# Replacing residues in a minibinder for an IrrE N-terminal-like domain protein

The target is an IrrE N-terminal-like domain-containing protein from Corynebacterium.

Target sequence: MKTPSTNELISIAEAAGVRVTWHKGGPKGAWLPHERRISLRHGMDDAATRCTMAHELAHMWLEHPAPASDRQELQADRFAARLLISPVEYALAEQIYEARPQLIAAELGVTNEVLAIWRGMYERRTV

Starting minibinder sequence: NDPDDDEIDRFIEAVRLFVSLMRAASRSNRARREARKDARKANRSDEDDALKILKQLLKRLRR

Folding the sequences together gives this model.
């Protein structure tokens, strides 16, 4: 399955009773548990927005405080990578781009950072 | 073995089901538009059904 879109991820938050808003400047995203709100920075490209939304969705689902601990931030990063990257879609992209990670990340619609996290969880793969 | 990993896996599967249902609703709307009928109404009904399914799955996944 192709990676979820930002709009699809927003719909999931809304189904859980969490509203999603947009802000200018500051952090890429924020989970605001007392407001039952996720906020996304305006003006990011699609891959960055998608990855940020998935990261905040993890904080929402795992009911993390704000601010989250370092361990909880790592959980959110791992969640975003697992949610957004399918092993099948990765394998297809790798066949085409022959372990060129920037091209693979672009094909999958994710940031290089999220792809690196995903690859780190699956140590059998090389860049 | 890790309970957090099992919970995360179940949530990821629920998200994938929801995305599949929403995309199926969009394809159905496109086919109905080509048939020149109330495709907007039909698509909203399919999306509402997908949202109901997602809400039920999320409710069952919470402790």

Every structure and binding outcome here is computed, and none has been measured.

1. Is I8K/L58Y an improvement over the parent, meaning the best design so far? No, it is predicted to be a step backward. In the starting binder, I8 on helix 1 rests against target L62 and F79, and L58 on helix 2 against target A16 and W61. The mutant cannot be placed reliably on the target. A charged lysine on a nonpolar patch could be to blame, as could the bulkier tyrosine.

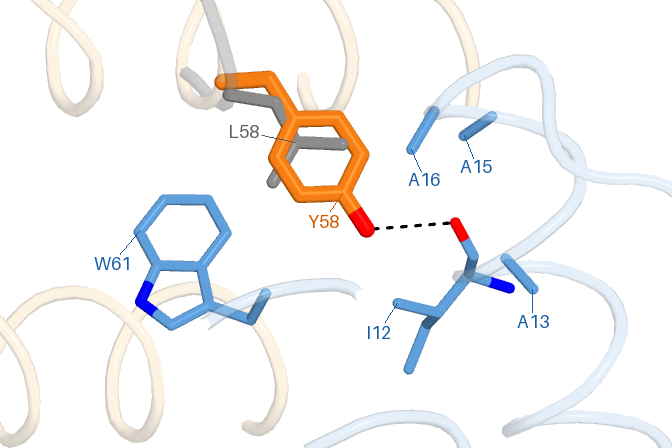
L58Y is shown with the old side chain in gray, the new one in orange, and target I12, A13, A15, A16 and W61 in blue. Only one of the repeated predictions is pictured each time, with dashes for its possible hydrogen bonds; only those that persist from model to model count as bonds in the text.

2. Which binds more tightly, I8V/I12F or the parent? The mutant does, by prediction, and it becomes the new parent. On helix 1, the smaller V8 keeps target F79 but lets go of L62. Binder F12 meets the same target residues as the isoleucine did: F79, R82 and L83. An aromatic ring may cover this stretch of target helix more fully, although the two replacements cannot be judged separately.

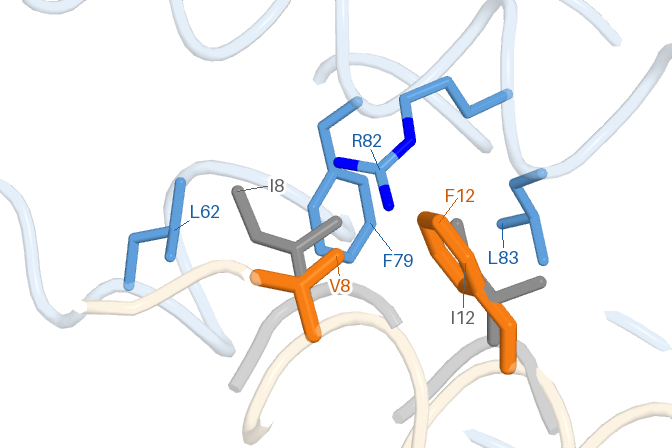
I12F and I8V are shown with target L62, F79, R82 and L83.

3. True or false: V8I/F12L/V19L would raise affinity for the target. False; predicted affinity falls sharply, and the parent stays. Besides changing both positions just adopted, this mutant enlarges binder V19, which nestles against target M1, P4 and E8. No dependable complex emerges to show the new contacts. Losing the ring at position 12 and crowding the target's N-terminal region are both plausible causes.

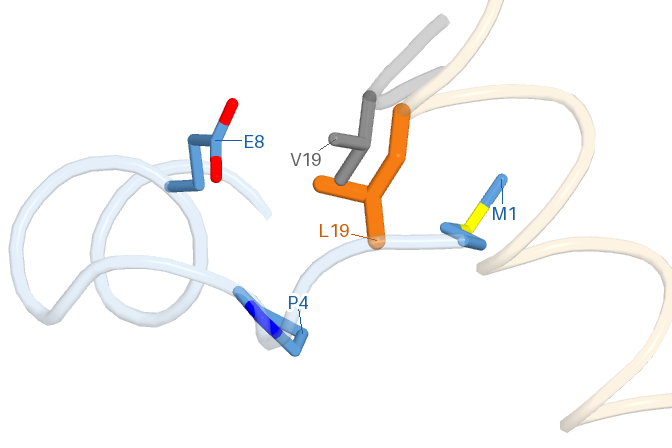
V19L is shown with target M1, P4 and E8.

4. Does F11W/R23T/L51E reduce the binder's hold on the target? Yes, the predicted hold is greatly reduced. In the parent, F11 lies against target I12, W61 and F79, while L51 only grazes target S11. Binder R23 hydrogen-bonds to the backbone of target K2 and T3 and forms a salt bridge with target E8. The mutant's placement is uncertain, but threonine has neither the reach nor the charge to copy arginine, and tryptophan may be too large for its site.

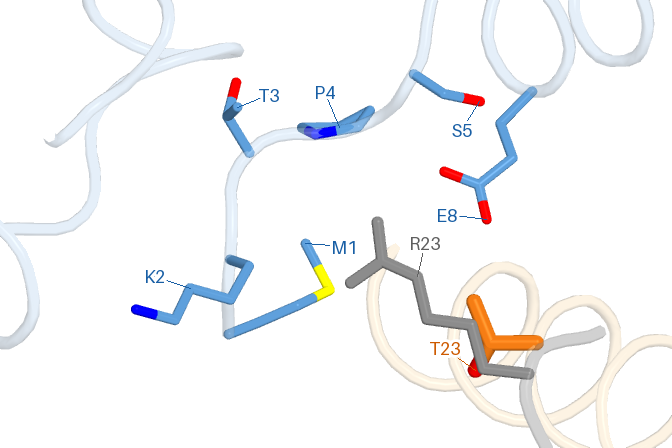
R23T, with the mutant laid onto the parent's pose, is shown with target M1, K2, T3, P4, S5 and E8.

5. What does E7S/S26R/L61I do to binding? Predicted binding becomes stronger, and all three replacements are carried forward. Binder E7 hardly reached target W61, whereas S7 hydrogen-bonds to it. Farther along helix 1, position 26 goes from having no steady partner to a salt bridge with target E8. On helix 2, I61 leans on target W61 as the leucine did. The new polar links may together outweigh a salt bridge lost between binder D5 and target R82.

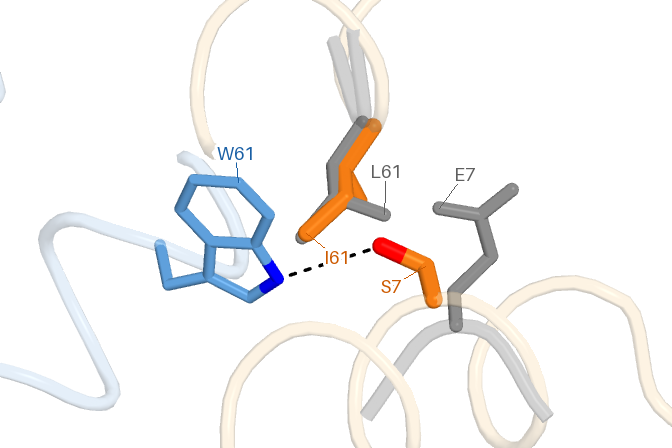
L61I and E7S are shown with target W61.

6. Does S7I/L58S/R62W improve on the parent? No, it is a large step backward in the prediction. All three parent residues engage target W61: S7 by a hydrogen bond, L58 and R62 by packing. Binder L58 also covers target A15 and A16, and R62 hydrogen-bonds to the backbone of target M60. The mutant has no trustworthy pose, so it is only an inference that disturbing the tryptophan's partners together does the damage.

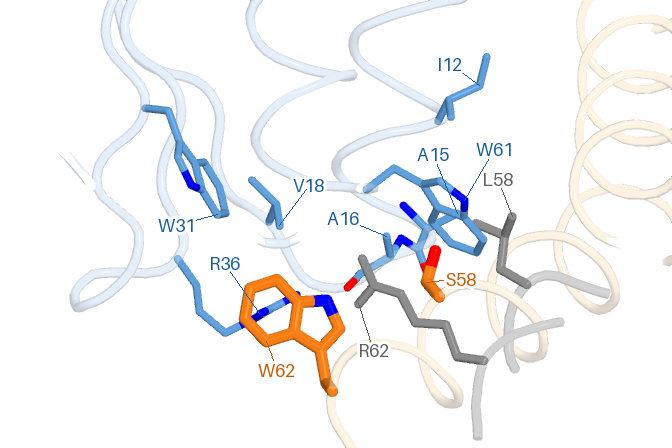
R62W and L58S, with the mutant laid onto the parent's pose, are shown with target I12, A15, A16, V18, W31, R36 and W61.

7. Between R23D/L58F and the parent, which is the tighter binder? The parent is predicted to be. Binder D23 merely touches target K2, giving up arginine's backbone hydrogen bonds and its salt bridge with target E8. Binder F58 keeps the leucine's contacts and adds target I12. Elsewhere, target E8 trades binder V19 for F18, and binder R62 gains a hydrogen bond to the backbone of target A16. The likelier culprit is R23D, which puts a negative charge where a positive one paired with the target.

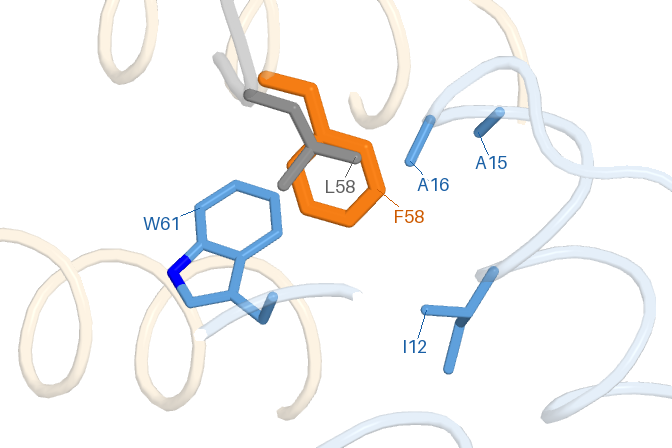
L58F is shown with target I12, A15, A16 and W61.

8. True or false: L51R/L58F would boost affinity. False; computed affinity stays level, and neither replacement is kept. Binder R51 only brushes target S11 and A15, much as the leucine brushed S11. Binder F58 again adds target I12 to A15, A16 and W61. The ring appears to be tolerated here, which strengthens the suspicion that R23D caused the previous loss.

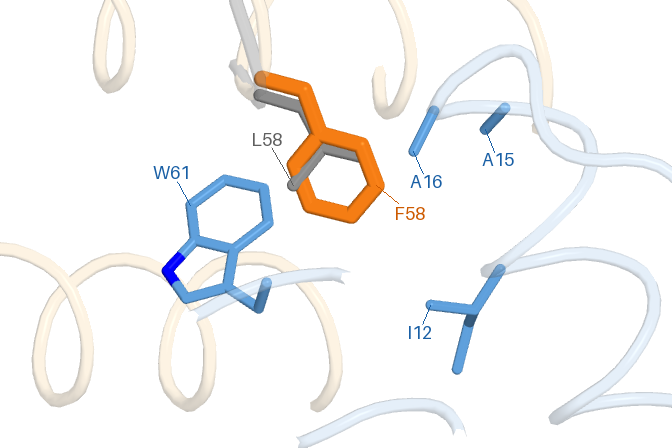
L58F is drawn beside target I12, A15, A16 and W61.

9. Does L51R/R62K loosen the binder's grip? No, the modelled grip is unaffected, and the parent stands. Binder R51 remains at the fringe. Binder K62 still lies against target W61, moves its backbone hydrogen bond from target M60 to W61, and pairs with target E63. It also avoids arginine's close approach to the positively charged target R36. These contacts look favorable but bring no gain, suggesting that either long, basic side chain serves.

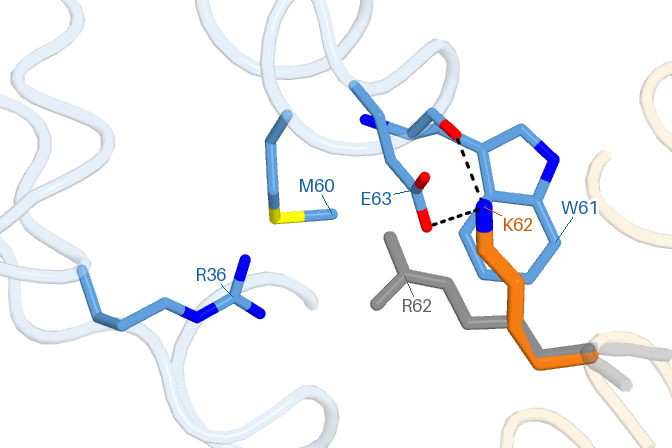
R62K is shown with target R36, M60, W61 and E63.

10. What consequence does S7T/V8L/R16I have for binding? Binding is predicted to become weaker. Binder T7 packs against target W61 and L62, with a backbone hydrogen bond to W61 in place of serine's bond. Binder L8 reaches target L62 as well as F79, and I16 touches target M1 as the arginine did. A salt bridge even appears between binder D2 and target R71. The contacts do not explain this loss.

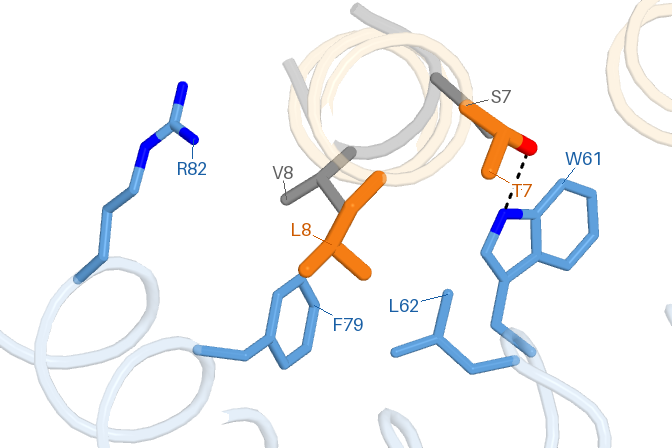
V8L and S7T are shown with target W61, L62, F79 and R82.

11. Is D4Q/L51R better than the parent? No, the prediction puts it on par, so it is not adopted. Near the start of helix 1, D4 has no lasting contact with the target, while the longer, neutral Q4 reaches target L62. Binder R51 again skims target S11 and A15. These small additions seem to count for little together.

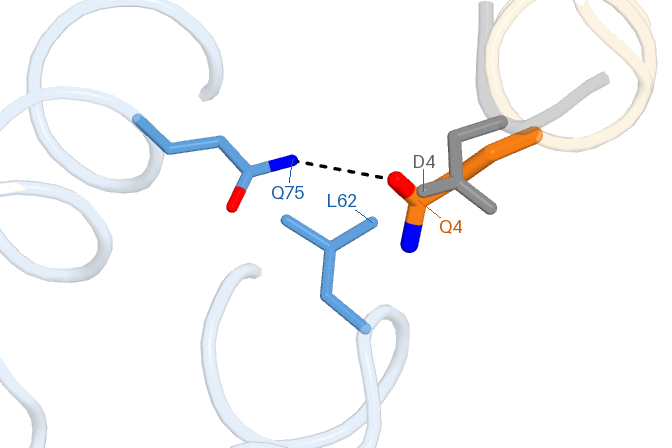
D4Q is shown with target L62 and Q75.

12. Compare D4Q/A35G with the parent: which binds more tightly? The mutant is predicted to, and it takes over as parent. Binder Q4 again settles against target L62, while position 35 makes no steady target contact as either alanine or glycine. Since the same Q4 contact brought no gain alongside L51R, the interface alone does not account for this result. Glycine might act indirectly through the binder's shape, but neither replacement is tested alone.

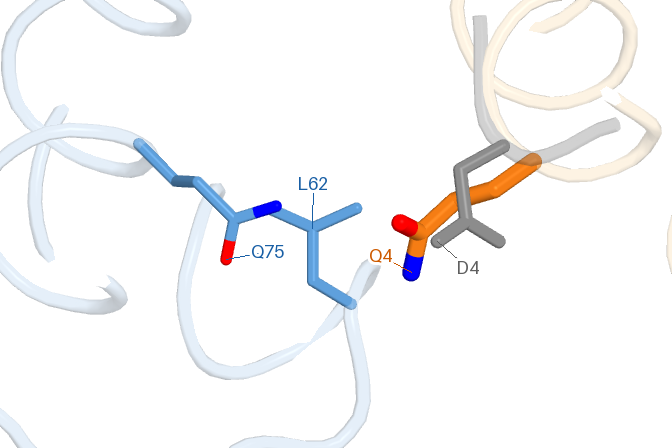
D4Q is drawn beside target L62 and Q75.

13. True or false: R10L/L58F would increase affinity. False; predicted affinity holds level, and the parent is retained. Binder position 10 has no steady target partner before or after. Binder F58 picks up target I12 once more, while R62 loses its hydrogen bond to the backbone of target M60. Extra bulk at position 58 again seems acceptable without being useful.

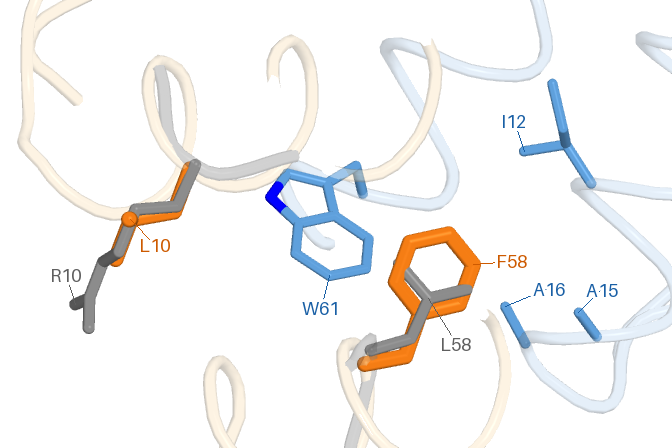
L58F and R10L are shown with target I12, A15, A16 and W61.

14. Does V8L/F11L/R16F weaken the hold on the target? No, the computed hold is about the same, and the parent stays. Binder L8 spreads from target F79 onto A58, L62 and Q75, while L11 keeps target W61 and F79 but loses I12. Binder F16 takes over the contact with target M1. Elsewhere, binder S7 gains a backbone hydrogen bond to target W61, binder F12 slips off target F79, and binder R62 loses its bond to target M60. Gains and losses may roughly cancel, and V8L evidently does not always carry a net cost.

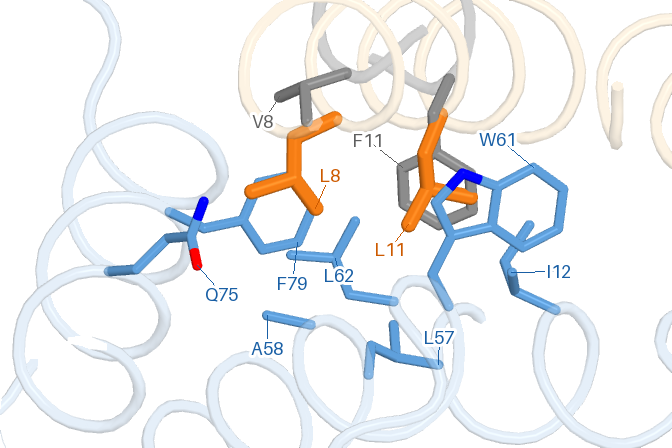
V8L and F11L are shown with target I12, L57, A58, W61, L62, Q75 and F79.

15. How does F12A/V19E affect binding? Predicted binding becomes far weaker. Binder A12 retains only target L83, where the ring also covered F79 and R82. Binder E19 loses target M1 and P4 and sets its negative charge beside target E8. Binder R23 also loses its hydrogen bonds to the target backbone and Q4 leaves target L62, though binder V15 gains target P4. Both lost packing and charge repulsion probably contribute, in unknown shares.

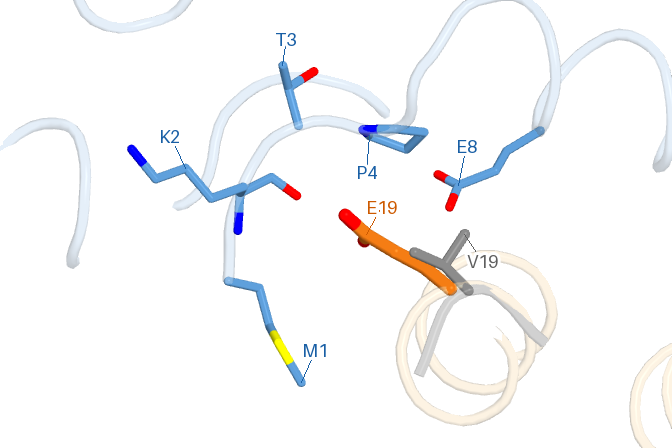
V19E is shown with target M1, K2, T3, P4 and E8.

16. Is R16Q/L51R an advance on the parent? No, it is predicted to be on par and is set aside. Binder Q16 still touches target M1, R51 stays marginal, and V19 loses target P4. Arginine, isoleucine, phenylalanine and glutamine at position 16 have all reached target M1, so that contact does not seem to need a positive charge.

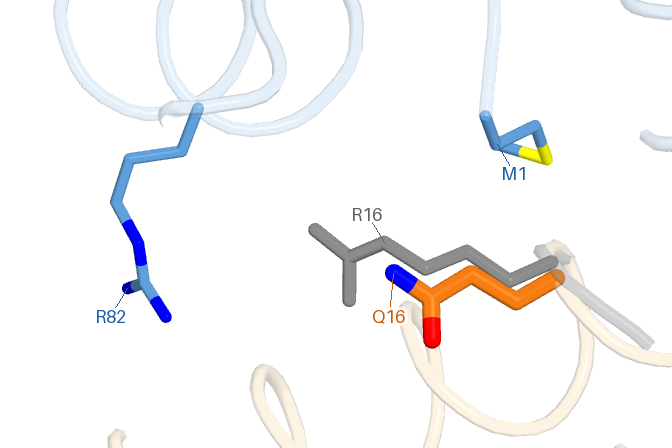
R16Q is shown with target M1 and R82.

17. Which holds the target more tightly, L58F/R62K or the parent? Neither; they look equivalent in the prediction, so the parent remains. Binder F58 adds target I12. Binder K62 preserves this parent's packing against target W61 and salt bridge with target E63, while its hydrogen bond moves from the backbone of target M60 to that of W61. On helix 1, V15 loses target L83 and V19 loses target P4. Both replacements conserve the side chain's general character, which may be why the outcome barely moves.

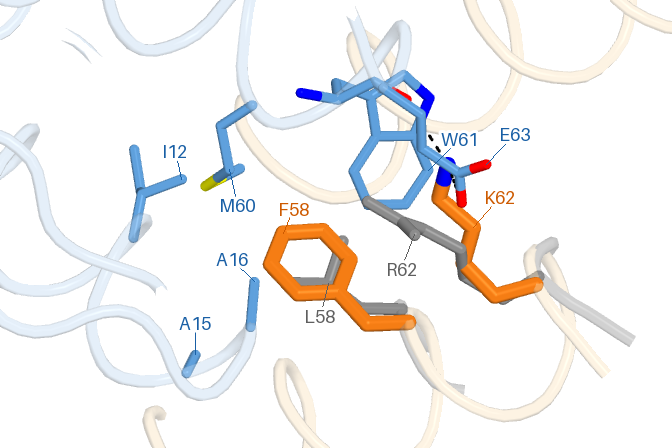
L58F and R62K are shown with target I12, A15, A16, M60, W61 and E63.

18. True or false: R16V/R23M/R62G would improve affinity. False; expected affinity drops steeply, and no convincing bound arrangement is found. Methionine cannot reproduce binder R23's side-chain bonds to target K2, T3 and E8. Glycine has no side chain to offer target M60, W61 or E63. Because position 16, next to target M1, has tolerated other residues, the replacements at 23 and 62 are the stronger suspects.

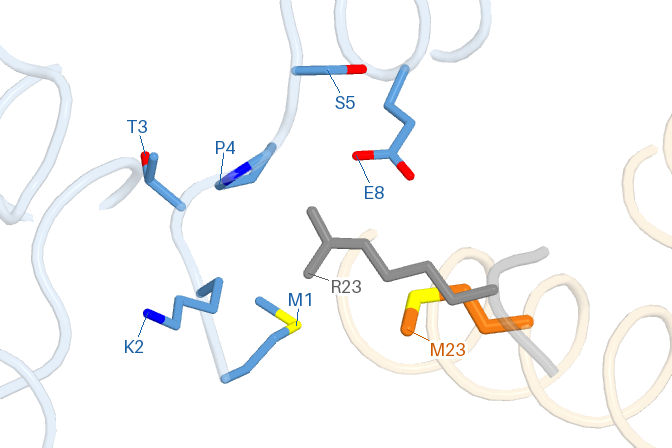
R23M, with the mutant laid onto the parent's pose, is shown with target M1, K2, T3, P4, S5 and E8.

19. Does S20A/L57T reduce how well the binder holds on? No, the predicted hold is unaffected, and the parent is kept. Neither position 20 on helix 1 nor position 57 on helix 2 engages the target steadily, before or after, which fits the neutral result.

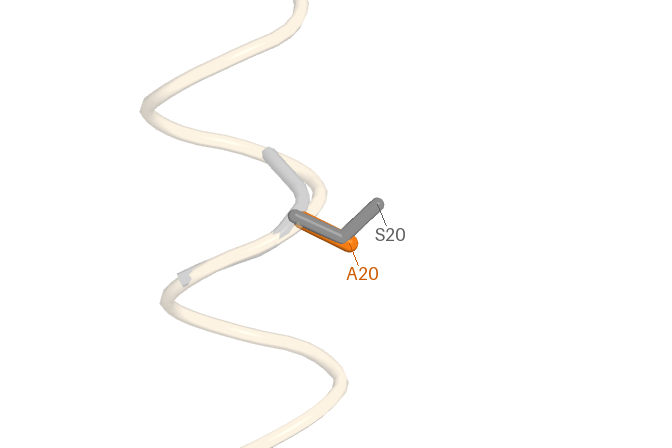
S20A is shown with no target residue close enough to be drawn.

The best design overall is mutant 12, which carries D4Q/E7S/I8V/I12F/S26R/A35G/L61I relative to the start. It is predicted to bind far better than the starting design, and its interface is modelled with confidence.

Final sequence: NDPQDDSVDRFFEAVRLFVSLMRAARRSNRARREGRKDARKANRSDEDDALKILKQLLKRIRR

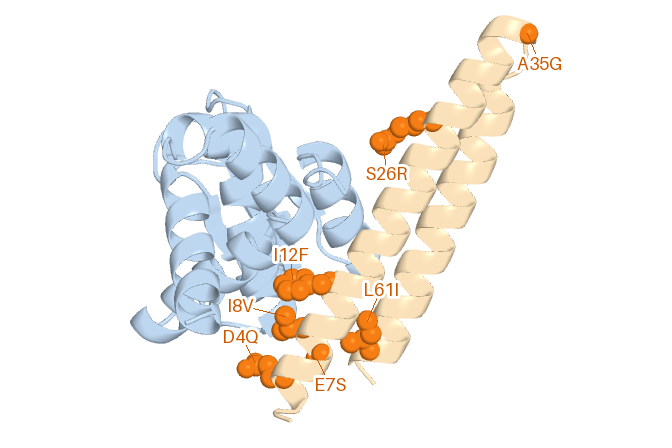
The whole final complex is shown with the target in pale blue, the binder in pale orange, and side chains that differ from the start as orange spheres.

The predictions favor a nonpolar stripe along binder helix 1. V8, F11, F12 and V15 together cover target I12, W61, F79, R82 and L83, and binder F18 and V19 extend the stripe toward the target's N-terminus. Phenylalanine at 12 and valine at 19 look worth keeping, since both mutants that replace this pair fare far worse.

Polar contacts flank the stripe. The favored design uses arginine at 23 to link the backbone of target K2 and T3 with target E8, a second arginine at 26 to pair with that glutamate, and aspartate at 9 to pair with target R82. Every mutant lacking binder R23 does worse, though each also carries other replacements. Around target W61, the predictions favor a small hydrogen-bonding serine at 7, leucine or phenylalanine at 58, an aliphatic residue at 61, and arginine or lysine at 62. Nearby, binder Q4 reaches target L62, and binder L54 covers target I12 and A15.

Binder positions 10, 16, 20, 51 and 57 appear to allow some variation. The choices to avoid, all inferred from combined replacements, are a charge at 8 or 19, a smaller side chain at 12, the loss of arginine at 23, and stripping away the side chains that surround target W61.